Biochemist: What are the two sequences?

Structural biologist: The target, a bacterial tRNA uridine(34) hydroxylase N-terminal domain-containing protein, is MEKQYRVLLYYQYVPIEDPETFTAEHLAFCKELGLLGRILVSAEGLNGTVSGTIEQTDKYMQALKEDPRFASMPIKIDEADGHAFKKCTSVIGMN

The starting nanobody is EVQLVESGGGLVQAGGSLRLSCVASGISVIINRMAWYRQPPGNERDWVATIFAFRPTYADSVKGRFTVSRDNAKNTLYLQMNSLEPEDTATYYCWDDDNKIWGQGTLVTVSS

This is the structural model for those sequences.
């Protein structure tokens, strides 16, 4: 069994000034990149679980690291042999 | 094949505004690290702005006056330039940092 995918799990408590705009842009990036999973965005932070190929997850992690809000955010990485999710969704909400 | 085509340049009076466009093919302006540079007459190209993923950054000389944005449906990068000054006169270039490709440039002339 060859593992060509990763599952990323991450969260960060950090102010997000316009969570509605952030969510829309974040979802567009993840969909265009080919990630699947669920990302919760609020004014108080980010909580996500996504899967993708090695290349897709590398690009996504680079994007997170280059944003000062998430540059020090720990990301848990698990290897997988396929996508863990059936679709990509991003939601706004604190609860 | 990757191509970047800038447009929207022209002659404008100081204090005016212009919006530049960079239509891309062969890449995604959402995914790639995209930037605007400008080359004043007789000078080197200077960095103006970069956008990658979630956050644009700007050179100090243009902060508050210039805004970079993208339209995914048109695969187009924009530079909205407000409060233009004669010092903004330059050829403006679109840059794809992932592939190291320049556009052909569009000339902006700001008259006093």
């Amino acid at each position: 069994m060859e593992k060509q995918y990763r599952v990323l799990l991450y969260y960060q408590y950090v102010p997000i000034e316009d969570p509605e705009t952030f969510t829309a842009e974040h979802l567009a990036f993840c969909k265009e990149l080919g990630l699947l999973g669920r990302i919760l965005v609020s004014a108080e932070g980010l909580n996500g679980t996504v899967s993708g190929t090695i290349e897709q997850t590398d690009k996504y992690m680079q994007a997170l690291k280059e944003d000062p809000r998430f540059a020090s955010m720990p990301i848990k990485i698990d290897e997988a042999d396929g996508h863990a999710f059936k679709k990509c969704t991003s939601v706004i909400g604190m609860n | 094949e990757v191509q970047l085509v800038e447009s929207g340049g022209g002659l404008v009076q100081a204090g005016g505004s212009l919006r530049l466009s960079c239509v891309a093919s062969g890449i995604s302006v959402i995914i790639n690290r995209m930037a605007w540079y400008r080359q004043p007459p007789g000078n080197e190209r200077d960095w103006v702005a970069t956008i990658f993923a979630f956050r644009p950054t700007y050179a100090d000389s243009v902060k508050g006056r210039f805004t970079v944005s993208r339209d995914n449906a048109k695969n187009t990068l924009y530079l909205q330039m407000n409060s233009l000054e004669p010092e903004d006169t330059a050829t403006y270039y679109c840059w794809d940092d992932d592939n190291k490709i320049w556009g052909q440039g569009t000339l902006v002339t700001v008259s006093s």

Biochemist: Where does it sit?

Structural biologist: Mainly on two helical stretches of the target, H26 to L33 and K59 to E66, and the loop at D67 to R69. Numbering is sequential along each chain, with no antibody scheme. All structures and outcomes here are computed predictions, not measurements.

Biochemist: What does the nanobody swap pair R33Q+D98S do?

Structural biologist: R33 in CDR1 forms a salt bridge with target E66, and D98 in CDR3 forms one with target K59. Predicted binding is much weaker. Q33 only grazes E66 and S98 has no lasting contact, so the loss of complementary charge is the likely cause.

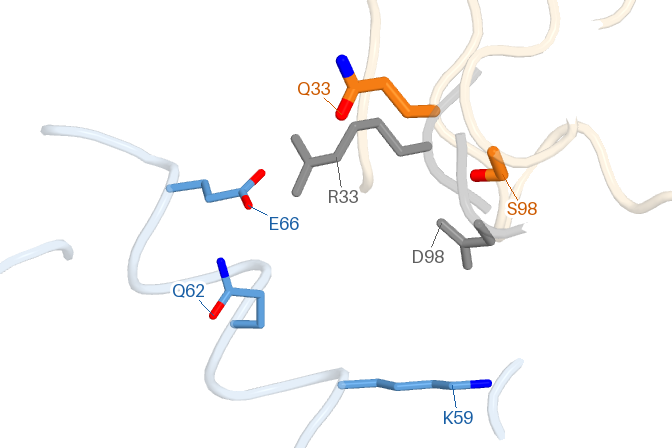
R33Q+D98S near target K59, Q62 and E66, with old side chains gray, new ones orange and target residues blue. The close-ups each come from a single predicted structure, whose polar contacts are dashed; the text goes by what most predictions agree on, which may be fewer bonds.

Biochemist: And F52R+F54L, in CDR2?

Structural biologist: F52 lies against target K59, Q62, A63 and E66, and F54 against target H26, F29 and A63. This mutant is predicted to bind far more weakly. It has no reliable placement, but plausibly neither a charged chain nor a smaller leucine replaces a broad, flat ring.

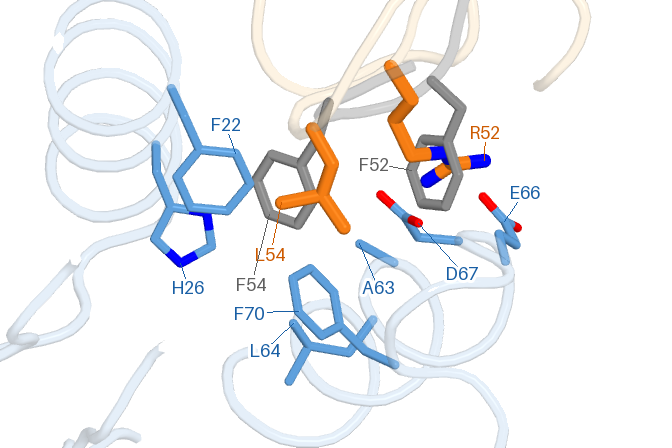
F52R+F54L with target F22, H26, A63, L64, E66, D67 and F70.

Biochemist: What about S28I+R33I?

Structural biologist: S28 in CDR1 touches and hydrogen-bonds to target E32, while R33 pairs with target E66. Predicted binding drops sharply, and the docking becomes uncertain. Isoleucine can make neither polar interaction, though the swaps' shares can't be separated.

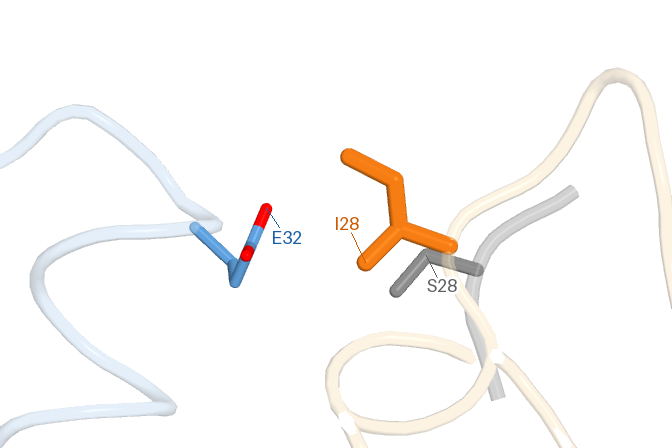
S28I beside target E32.

Biochemist: How does F52L+A53L fare?

Structural biologist: F52 spans target K59 to E66, and its neighbor A53 touches target F29 and A63. Predicted binding is weaker. L53 keeps both contacts, but L52 trades K59 and E66 for F29. Nanobody F54 loses F29 and A63, even as R55 gains a salt bridge to target D67. The leucines probably shift the loop.

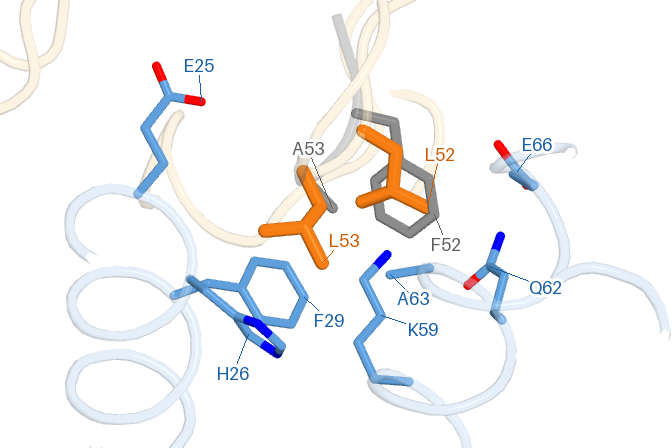
F52L+A53L with target E25, H26, F29, K59, Q62, A63 and E66.

Biochemist: And I30W+I31M?

Structural biologist: Both CDR1 isoleucines rest on target F29 and E32, with I31 also reaching target L33 and K59. Binding comes out much weaker in the prediction, with no dependable arrangement. Tryptophan may be too bulky, or methionine too flexible.

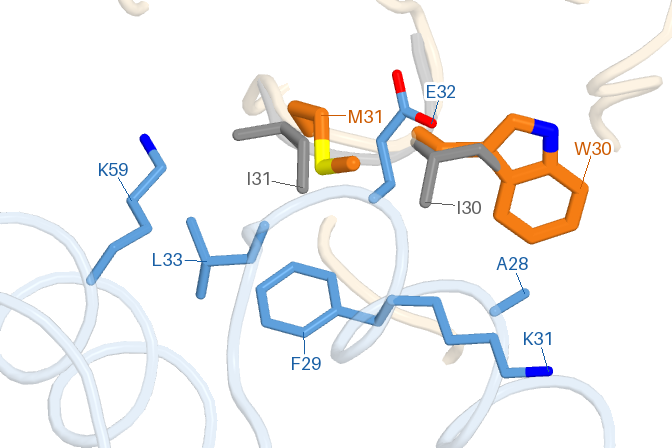
I30W+I31M overlaid on the earlier pose, with target A28, F29, K31, E32, L33 and K59.

Biochemist: What happens with I30L+A53G?

Structural biologist: I30 contacts target F29 and E32, and A53 contacts target F29 and A63. Predicted binding is stronger, and this mutant becomes the current lead. L30 adds target A28, G53 only brushes its old partners, and the backbone of nanobody I31 gains a hydrogen bond to target K59. Leucine's different branching or the missing methyl may let CDR1 settle better.

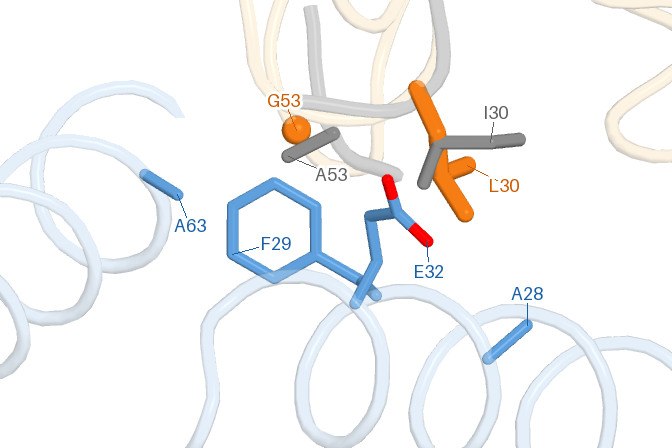
I30L+A53G with target A28, F29, E32 and A63.

Biochemist: What does S28P+P56A do on that background?

Structural biologist: S28 has its hydrogen bond to target E32, while P56 in CDR2 makes no consistent contact. The prediction is for stronger binding, so both swaps join the current lead. P28 leans on E32 without the hydrogen bond, A56 stays clear of the target, and nanobody R55 now hydrogen-bonds to the target's E66 backbone. Proline may steady CDR1, or its removal may free CDR2.

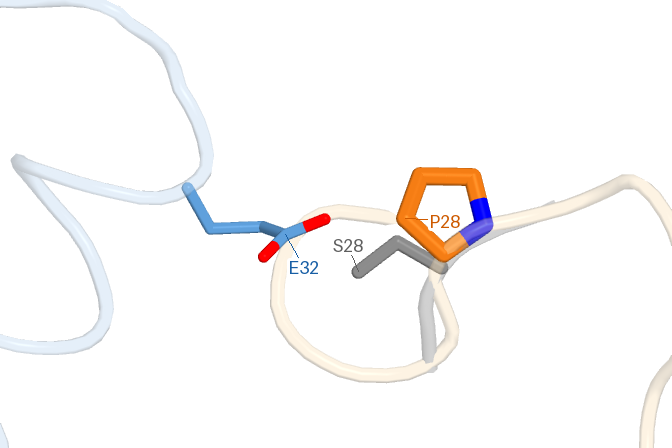
S28P beside target E32.

Biochemist: And F52Y+G53I?

Structural biologist: F52 covers target K59, Q62, A63 and E66, and G53 skims target F29 and A63. Predicted binding is far weaker than the current lead's, and no trustworthy pose emerges. An added hydroxyl and a branched side chain may crowd this close approach.

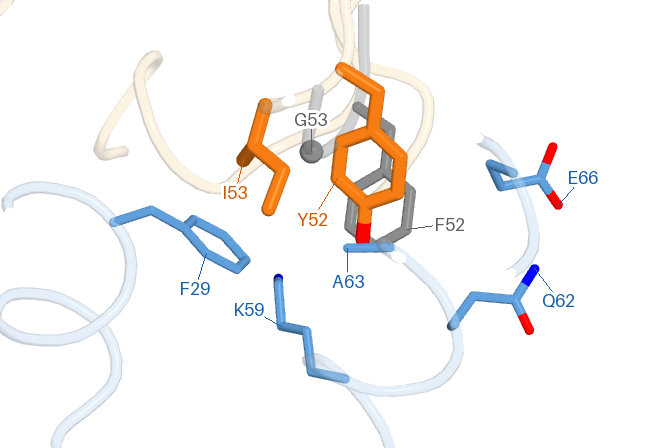
F52Y+G53I with target F29, K59, Q62, A63 and E66.

Biochemist: How about L30K+I31V?

Structural biologist: L30 sits on target A28, F29 and E32. I31 touches target F29, E32 and L33, and its backbone bonds to K59. Predicted binding weakens greatly. K30 keeps only E32, without a salt bridge, and V31 only E32 and L33. Both leave F29, which suggests that hydrophobic cover of this ring matters.

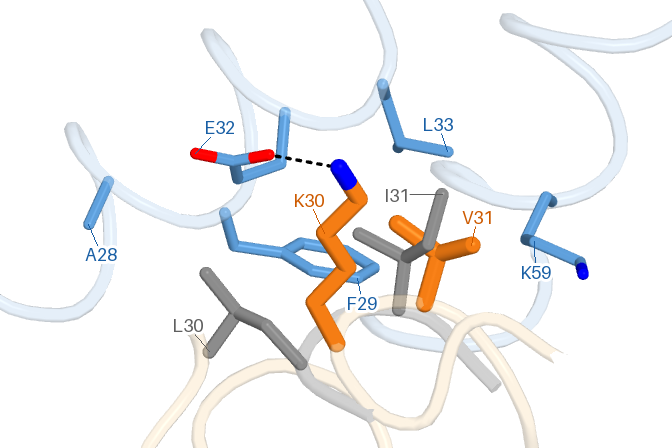
L30K+I31V with target A28, F29, E32, L33 and K59.

Biochemist: What of N32F+R33L?

Structural biologist: In the current lead's CDR1, N32 hydrogen-bonds to target K59 and R33 pairs with target E66. Much weaker binding is predicted, with the placement unresolved. Hydrophobic side chains would probably leave both charged groups without these partners.

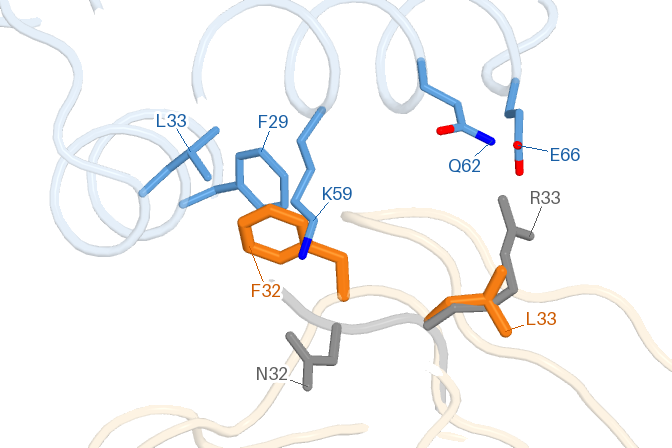
N32F+R33L overlaid on the earlier pose, with target F29, L33, K59, Q62 and E66.

Biochemist: And F52W+F54Y?

Structural biologist: F52 lies along target K59 to E66, and F54 now meets target H26, F29, Y60 and A63. Predicted binding falls a long way. W52 loses K59, while Y54 leaves Y60, spreads to F22, E25 and L64, and hydrogen-bonds to D67. Nanobody R55 ends up near the like-charged target R69, and I31 loses its backbone bond. The larger side chains seem to displace the nanobody, despite the new contacts.

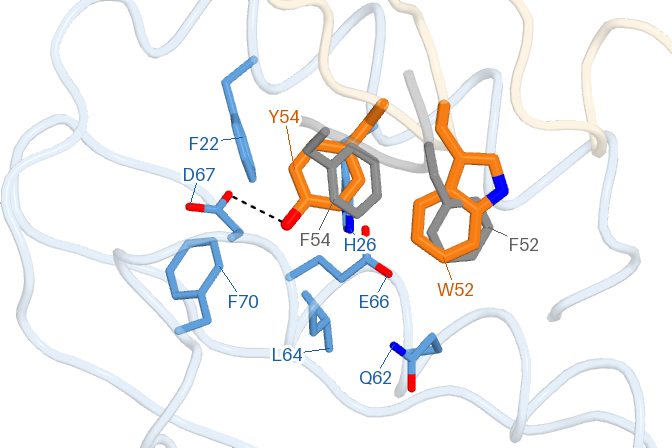
F52W+F54Y with target F22, H26, Q62, L64, E66, D67 and F70.

Biochemist: What does F54I+R55I give?

Structural biologist: F54 occupies the patch around target F29, while R55 rests on target P68 and bonds to the E66 backbone. The mutant's predicted binding is much weaker, and its position is uncertain. Isoleucine offers neither the ring's flat face nor arginine's hydrogen-bond donors, and either loss could contribute.

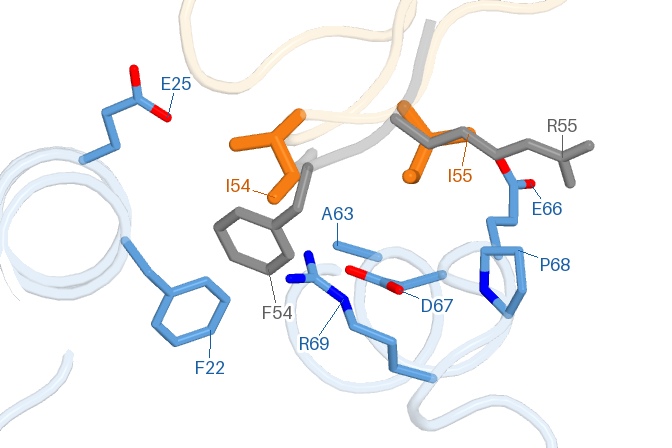
F54I+R55I with target F22, E25, A63, E66, D67, P68 and R69.

Biochemist: And L30Y+F54V?

Structural biologist: Both original residues touch target F29, L30 from the A28 and E32 side, F54 alongside H26, Y60 and A63. Predicted binding is considerably weaker. Y30 keeps its contacts and hydrogen-bonds to target E25, but V54 reaches only F22, E25 and H26. Nanobody P28 leaves E32 and I31 loses its K59 bond. Valine may be too short, or tyrosine may pull CDR1 aside.

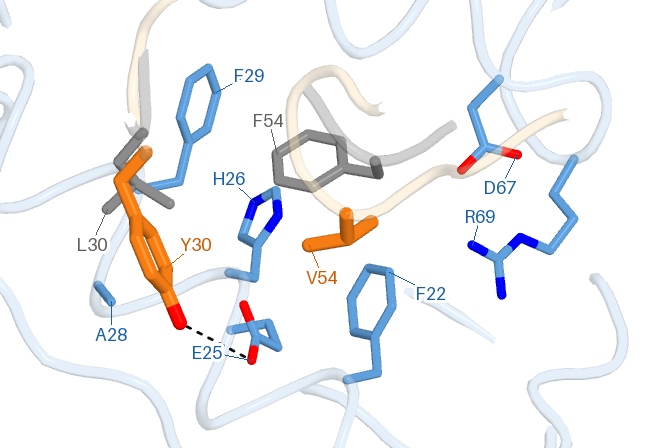
L30Y+F54V with target F22, E25, H26, A28, F29, D67 and R69.

Biochemist: What about L30F+F54L?

Structural biologist: That exchanges the leucine over target A28, F29 and E32 with the phenylalanine over target H26, F29, Y60 and A63. Far weaker binding is predicted, with no settled pose. Composition is unchanged, so shape at each position probably counts for more than overall hydrophobicity.

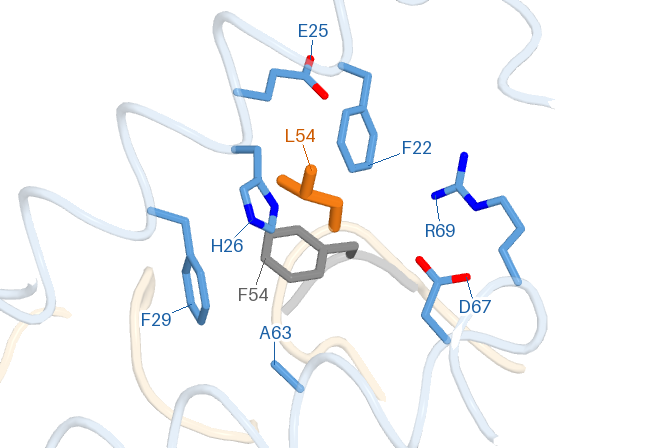
F54L with target F22, E25, H26, F29, A63, D67 and R69.

Biochemist: How does L30E+F52Y do?

Structural biologist: L30 adjoins target A28, F29 and E32, and F52 adjoins target K59, Q62, A63 and E66. Predicted binding is much weaker, and the geometry can't be trusted. Glutamate could repel target E32, and tyrosine's hydroxyl may fit poorly.

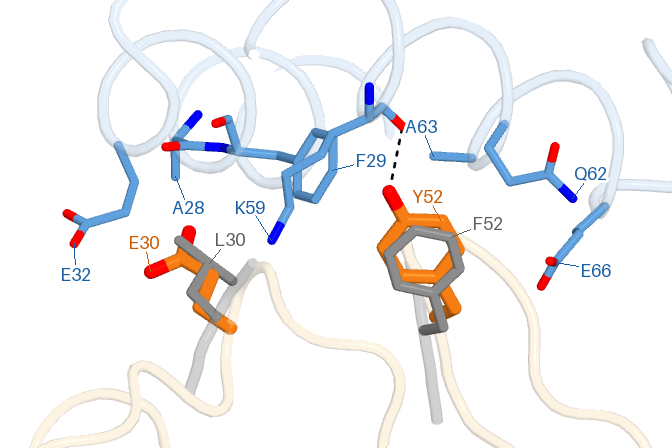
L30E+F52Y with target A28, F29, E32, K59, Q62, A63 and E66.

Biochemist: And L30H+R55P?

Structural biologist: L30 covers target A28, F29 and E32, while R55 holds target P68 and the E66 backbone. In the prediction, binding weakens markedly. H30 hydrogen-bonds to E32 but leaves A28 and F29. P55 moves to target T21, F22 and E25, and nanobody F54 comes off F29. CDR2 appears to slide away, perhaps for lack of its arginine anchor.

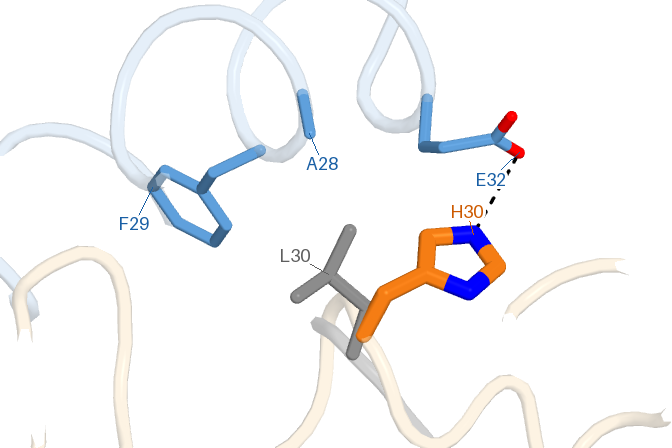
L30H with target A28, F29 and E32.

Biochemist: Which design is best overall?

Structural biologist: The one carrying S28P+I30L+A53G+P56A, with a confidently modelled interface and much stronger predicted binding than the start. Its sequence is EVQLVESGGGLVQAGGSLRLSCVASGIPVLINRMAWYRQPPGNERDWVATIFGFRATYADSVKGRFTVSRDNAKNTLYLQMNSLEPEDTATYYCWDDDNKIWGQGTLVTVSS

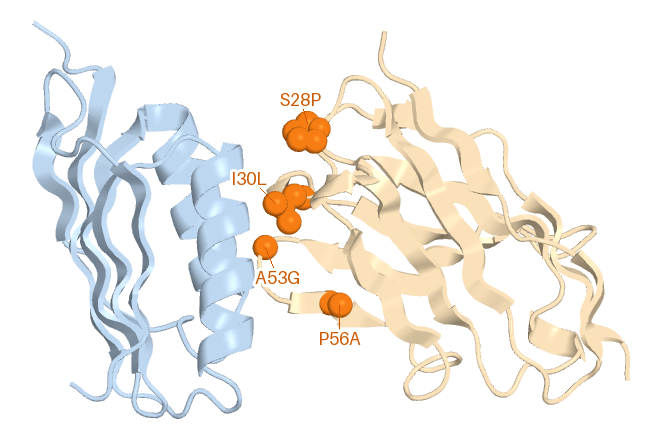
The final complex, target pale blue and nanobody pale orange, with changed side chains as orange spheres.

Biochemist: So what does this target want from a binder?

Structural biologist: Every mutant carries two swaps, so preferences at single positions are inferences. The predictions favor a hydrophobic center around target F29 and A63, covered by medium aliphatic side chains, nanobody L30 and I31, and by phenylalanines at 52 and 54, with tiny G53 between the rings. Proline at 28 and alanine at 56 suit the flanks.

Around that center they favor matched polar partners: nanobody R33 for the charge of target E66, R55 for its backbone, and D98, N32 and the I31 backbone for target K59.

They disfavor charged, polar or aromatic residues at 30, bulk at 53, replacing either phenylalanine and removing those polar partners. Extra contacts or hydrogen bonds are best avoided when they cost the packing on target F29 or the hold on K59.